User: How can a nanobody grip a site that combines an exposed tryptophan, polar strand and helix surfaces, and positively charged loops? The target is bacterial small ribosomal subunit protein uS11.

Target sequence: MAEKGKRGTRESAAARRRGKRIVTDGLAHIHSSYNNTIITFTDRQGRTIGWSSAGAAGFKGTRKSTAFAAQTAAEGVTTNMIENHGLKSVDVFVKGPGPGRESSIRAMHAGGLRINSITDVTPIPHNGCRPPKKRRP

Starting nanobody: QVQLQESGGGLVQAGGSLRLSCAASGTIFRLLQMGWYRQAPGKERELVAGIDSGGTTLYADSVKSRFTISRDNAKNTVYLQMNSLKPEDTAVYYCAASRKGGVVYAYWGQGTQVTVSS

Backbone model:
Amino acid sequence: MAEKGKRGTRESAAARRRGKRIVTDGLAHIHSSYNNTIITFTDRQGRTIGWSSAGAAGFKGTRKSTAFAAQTAAEGVTTNMIENHGLKSVDVFVKGPGPGRESSIRAMHAGGLRINSITDVTPIPHNGCRPPKKRRP
Amino acid sequence: QVQLQESGGGLVQAGGSLRLSCAASGTIFRLLQMGWYRQAPGKERELVAGIDSGGTTLYADSVKSRFTISRDNAKNTVYLQMNSLKPEDTAVYYCAASRKGGVVYAYWGQGTQVTVSS
């Protein structure tokens, strides 16, 4: 059984260093619904290195559904991925009809990421599992 | 300064359940983006689950449908309910928080060990 913490959180140099993997080429997932846009960056194995949403960027209510909210969220997380993980390029996977799809991608590019590809992934709502989709058709 | 304190780790048999808790202080909790990460020996730290201030959740594929992240703003606490535990879930679990919109988790707890035995 773990001993309770001494003073709650202390800066842990080792834990912080372990949390900062270098990922130069990764995946970007954009889920843009009518209500929100979620931007997620992963390594090539699909493990998340950072994410943000219009709600996480401080937008509330109907402002969460705007292209500007999506742009703002994407700008912030993109800057962080570049600065803290060395991200340089991404394959982009886009899901959903919301207004934030294009603005998120533009923010990634404007922030300095090379966009290797953009794939519109449609959910598979029936028949269970299929082989994982990649950048191929 | 944000301070995070985890609890609830321990030894459990495969198929069992644990609930991890993380109490936060030093800021307005309802505005935090919270998350749980884990790190097994010899492996990279990975995000297990996240929840933002608006209640949007995100899960690693390996834990979907088995784990649930939630928050109680009245208690300044985020939880990770872990059901149907497997030996592969054995790791140190870390609570993490971000203050300004959830871009990067800047504050980390010390971690709590979860060990799942067969």

Expert: It has to cover nonpolar surface while finding partners for nearby polar groups. All structures and binding effects here are computed, not measured. Initially, binder Q33, L58 and Y105, from CDR1, CDR2 and CDR3 respectively, meet target W51, while framework E44 pairs with target R21 and R47. Numbering is sequential along each chain, and mutations are always in the binder. Each round starts from the baseline, the best design so far.

User: G50 grazes target W51, and L58 rests against it. Does G50→S + L58→E compromise binding?

Expert: Yes, predicted binding falls sharply, and no reliable pose emerges. Crowding the tryptophan or placing a charge beside it could be responsible.

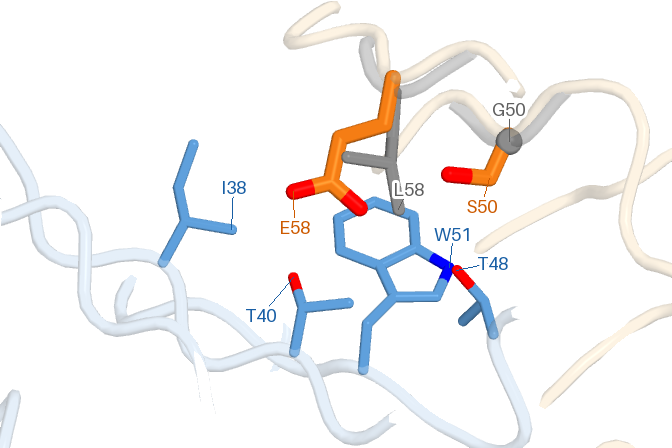
G50→S + L58→E overlaid on the earlier pose, with old side chains gray, new ones orange, and target I38, T40, T48 and W51 blue. The close-ups each come from a single predicted structure, whose polar contacts are dashed; a bond that most other predictions lack is treated as absent in the text.

User: At the same positions beside target W51, does G50→L + L58→F make a stronger partner?

Expert: No, a much weaker one is predicted, again without a dependable pose. Both replacements are hydrophobic, so the difficulty may be space.

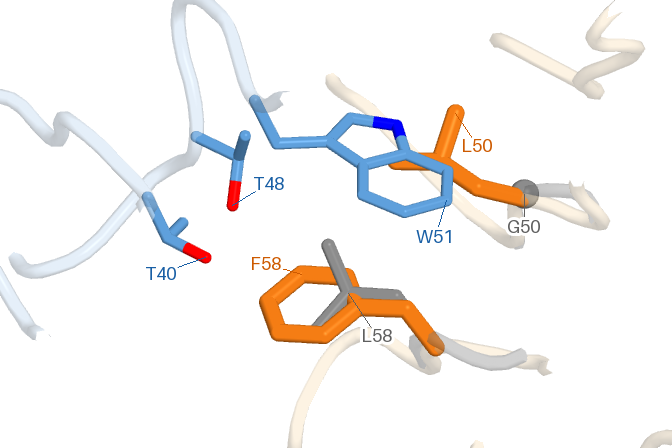
G50→L + L58→F overlaid on the earlier pose, with target T40, T48 and W51.

User: Q33 also lies against target W51. Does Q33→K hurt binding?

Expert: No, it helps predicted binding greatly and joins the baseline. Lysine keeps that packing and hydrogen-bonds to the W51 backbone. The pose shifts, bringing binder D52 against W51 and letting binder R45 bond to the backbone of target R18, despite their like charges. The longer, positive side chain may seat the whole interface better.

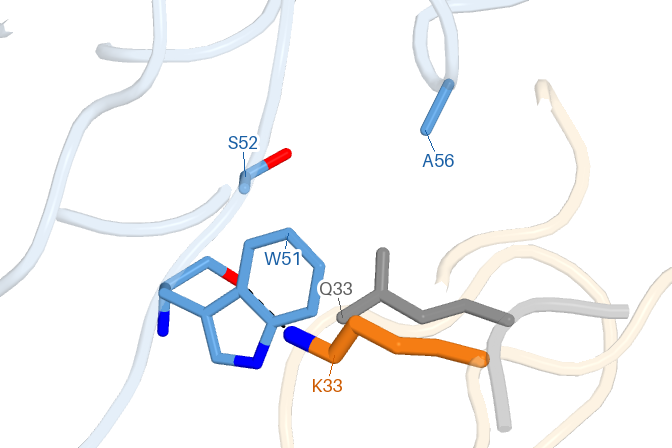
Q33→K with target W51, S52 and A56.

User: Binder S53 brushes target A56, and L58 covers target W51. Does S53→V + L58→P bind less or more avidly?

Expert: Far less avidly, by prediction, with no trustworthy pose. Proline may distort the backbone and forfeit leucine's packing, though the valine could contribute.

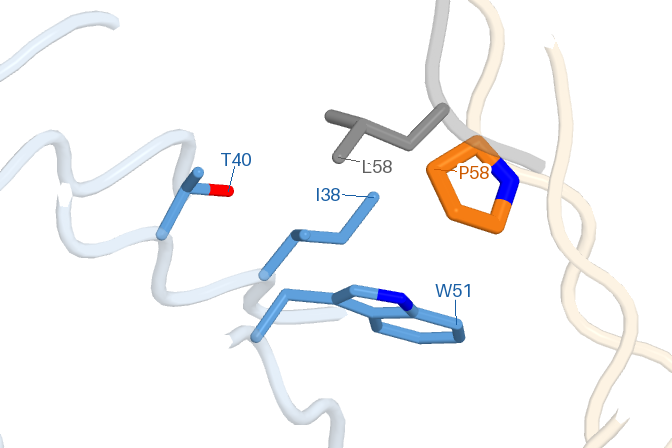
L58→P with target I38, T40 and W51.

User: I28 has no lasting target contact, while V104 leans on target N80. Is I28→T + V104→D enhancing, neutral or detrimental?

Expert: Enhancing for predicted affinity, and both mutations carry forward. D104 forms a salt bridge with target K20 and hydrogen bonds with N80 and N84, while T28 stays off the interface. Binder L58 gains contact with target T40, and contacts with target R18 and G76 disappear. Aspartate plausibly suits this polar, basic patch better than valine.

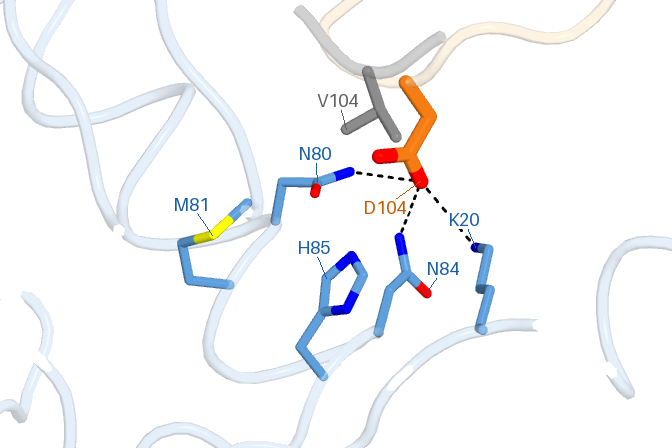
V104→D with target K20, N80, N84 and H85.

User: L32 makes no steady contact, and D104 holds target K20, N80 and N84. Say whether L32→N + D104→G raises binding.

Expert: It doesn't; it lowers computed binding. The pose moves, N32 remains unengaged, and G104 only skims target N80. Losing the carboxylate's interactions is the likeliest cause.

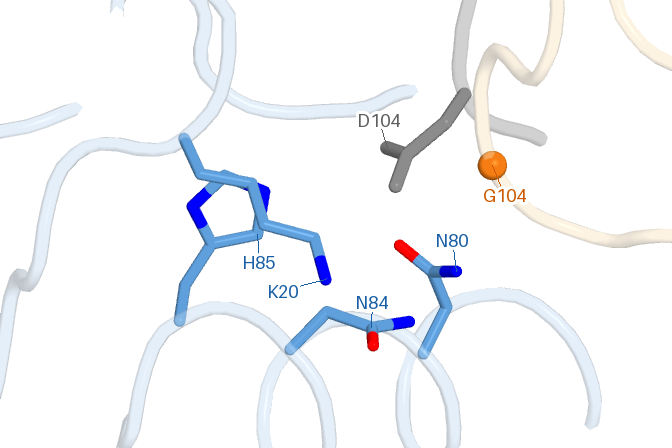
D104→G with target K20, N80, N84 and H85.

User: G54 hardly reaches target G55, and A106 has no stable contact. Does G54→A + A106→D compromise binding?

Expert: No, it's a predicted improvement, and both enter the baseline. A54 nestles against target G55 and A56, although binder D104 loses its bond to target N84. The added methyl may fill a small gap beside the helix. D106 makes no steady contact, so the contacts cannot explain any share it has.

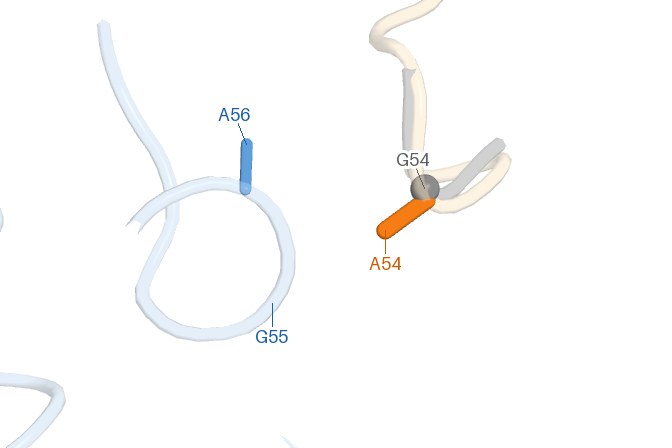
G54→A with target G55 and A56.

User: K33 packs against target W51 and bonds to its backbone. T56 hydrogen-bonds to target N36 and S53 and packs against I38 and S53. Does K33→L + T56→Y give a stronger partner?

Expert: No, a far weaker one is expected. In a shifted pose, L33 keeps the packing without the hydrogen bond, and Y56 merely grazes target N36 and I38. Leucine's side chain cannot donate a hydrogen bond, and tyrosine is probably too large for threonine's niche. Either could drive the loss.

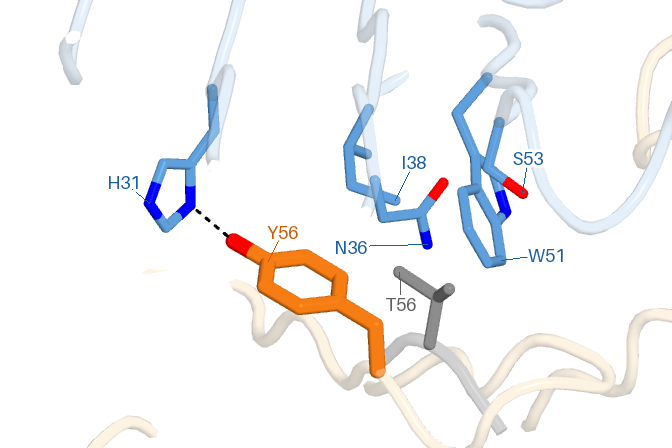
T56→Y with target N36, I38, W51 and S53.

User: K33 engages target W51, while D104 now pairs with target K20 and bonds to N80 and H85. Does reverting both, K33→Q + D104→V, hurt binding?

Expert: Yes, it hurts modelled binding badly. The pose shifts, and V104 trades those polar links for packing against target N84, which probably costs affinity. Q33 retains both the packing and the backbone bond to target W51, so that bond alone seems not to explain lysine's earlier advantage.

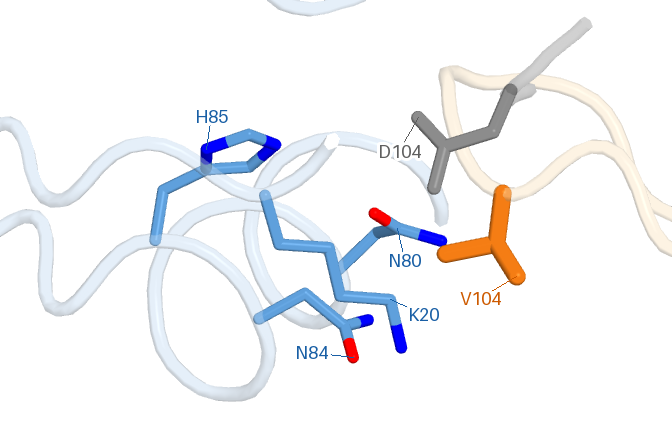
D104→V with target K20, N80, N84 and H85.

User: T56 sits among target N36, I38 and S53. Does T56→S bind less or more avidly?

Expert: Less avidly, in the prediction. Serine preserves both hydrogen bonds and the I38 contact but stops packing against target S53. Only a methyl is removed, suggesting that threonine's snug shape matters alongside its hydroxyl.

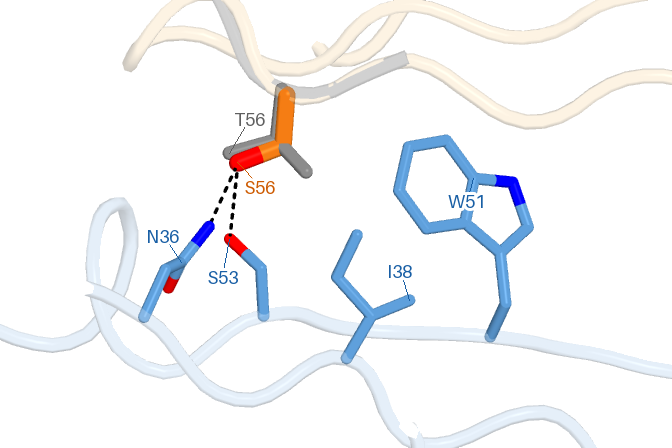
T56→S with target N36, I38, W51 and S53.

User: Binder I51 lightly touches target W51, and T56 bonds to target N36 and S53. How would you classify I51→W + T56→Q?

Expert: Strongly detrimental to predicted affinity. No convincing pose remains, so contacts offer no explanation. Both residues grow, which might distort CDR2 or crowd the target's strands.

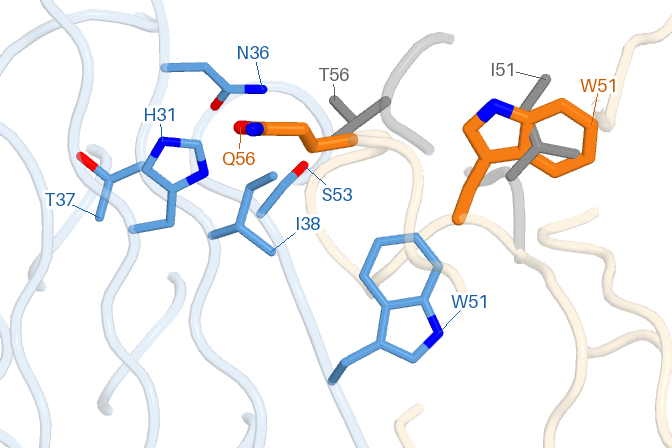
I51→W + T56→Q overlaid on the earlier pose, with target N36, I38, W51 and S53.

User: A54 rests on target G55 and A56, and T56 meets target N36, I38 and S53. Say whether A54→L + T56→H raises binding.

Expert: It doesn't; computed binding drops steeply. The binder repositions, with L54 against target G55 and K64, and H56 holding N36 but neither I38 nor S53. New contacts form elsewhere, yet the larger side chains apparently spoil CDR2's close fit.

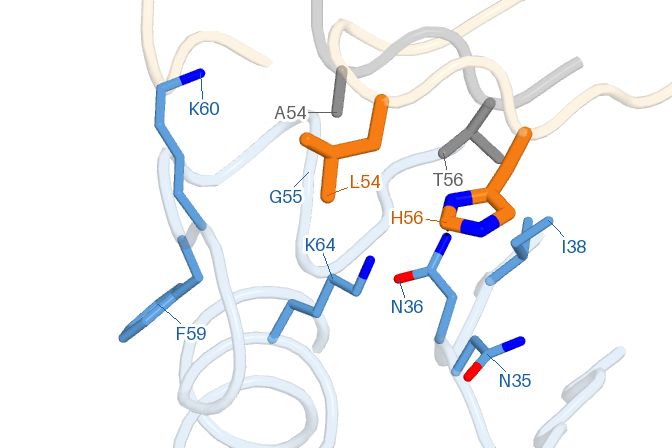
A54→L + T56→H with target N36, I38, G55 and K64.

User: K33 bonds to target W51, which binder G50 only brushes. Does K33→T + G50→M compromise binding?

Expert: Yes, severely according to the prediction, which yields no reliable pose. Threonine may lack lysine's reach, and methionine may demand room that glycine does not.

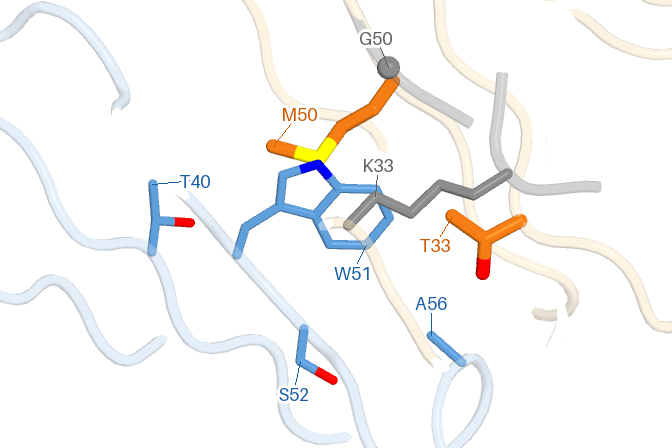
K33→T + G50→M with target T40, W51, S52 and A56.

User: D104 links target K20, N80 and H85. Does D104→N make a stronger partner?

Expert: No, a weaker one is predicted. Asparagine keeps the hydrogen bond to target N80 but loses the K20 salt bridge and the H85 bond. Because its size is nearly the same, this single mutation points to the value of the negative charge.

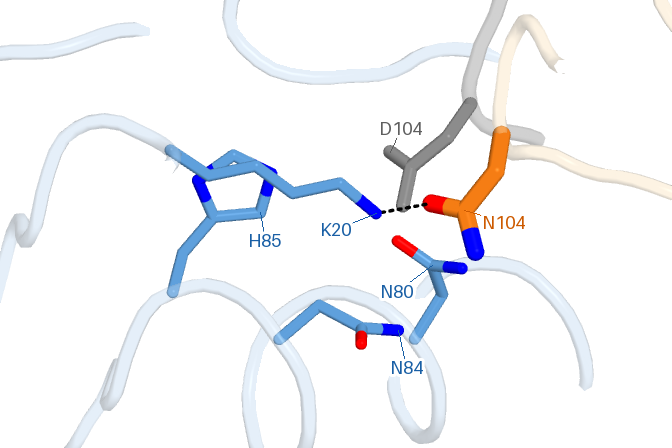
D104→N with target K20, N80, N84 and H85.

User: D52 lies against target W51 and A56 and bonds to target S53, while L58 also contacts W51. Does D52→E + L58→I hurt binding?

Expert: Yes, it hurts predicted binding. Both replacements keep their contacts, and E52 adds target G55, but the pose shifts and binder A54 loses its own hold on G55. Binder D104 regains target N84. Extra length or altered branching may disturb the fit, though the contacts don't settle which.

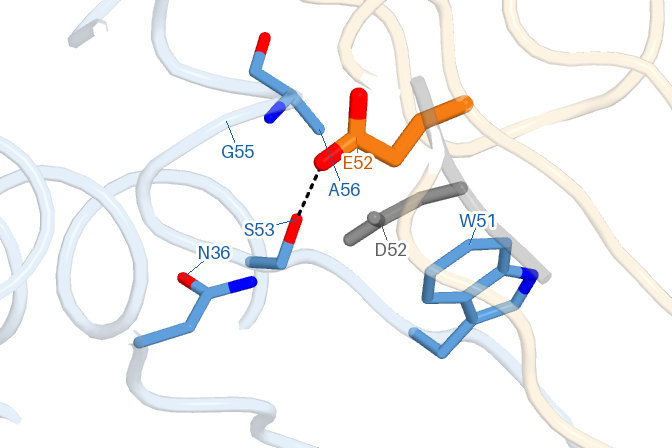
D52→E with target N36, W51, S53, G55 and A56.

User: Which design comes out best, and what does this target want from a binder?

Expert: The best carries I28→T + Q33→K + G54→A + V104→D + A106→D. It is predicted to bind far better than the start, with a confidently modelled interface.

Final sequence: QVQLQESGGGLVQAGGSLRLSCAASGTTFRLLKMGWYRQAPGKERELVAGIDSAGTTLYADSVKSRFTISRDNAKNTVYLQMNSLKPEDTAVYYCAASRKGGVDYDYWGQGTQVTVSS

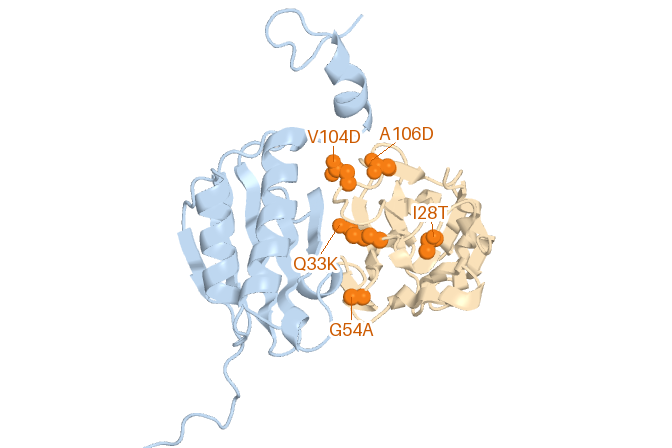
The final complex, with the target pale blue, the binder pale orange, and side chains that differ from the start as orange spheres.

The predictions favor surrounding target W51 with binder K33, D52, L58 and Y105, with lysine at 33 supported by a mutation made alone. In CDR2 they favor compact side chains: threonine at 56, offering a hydroxyl and a methyl to the target's strands, and probably alanine at 54 against the helix. In CDR3 they favor a carboxylate at 104 facing target K20, N80 and H85, beside V103 resting on target V77 and N80. Framework E44 and L47 meet target R21 and T48, while binder T28 and D106 have no demonstrated role.

The predictions disfavor removing the charge at binder position 104 or the methyl at 56. Designs that enlarge binder G50, put bulky residues at 54 or 56, or replace L58 also fare worse, although those cautions all rest on paired mutations.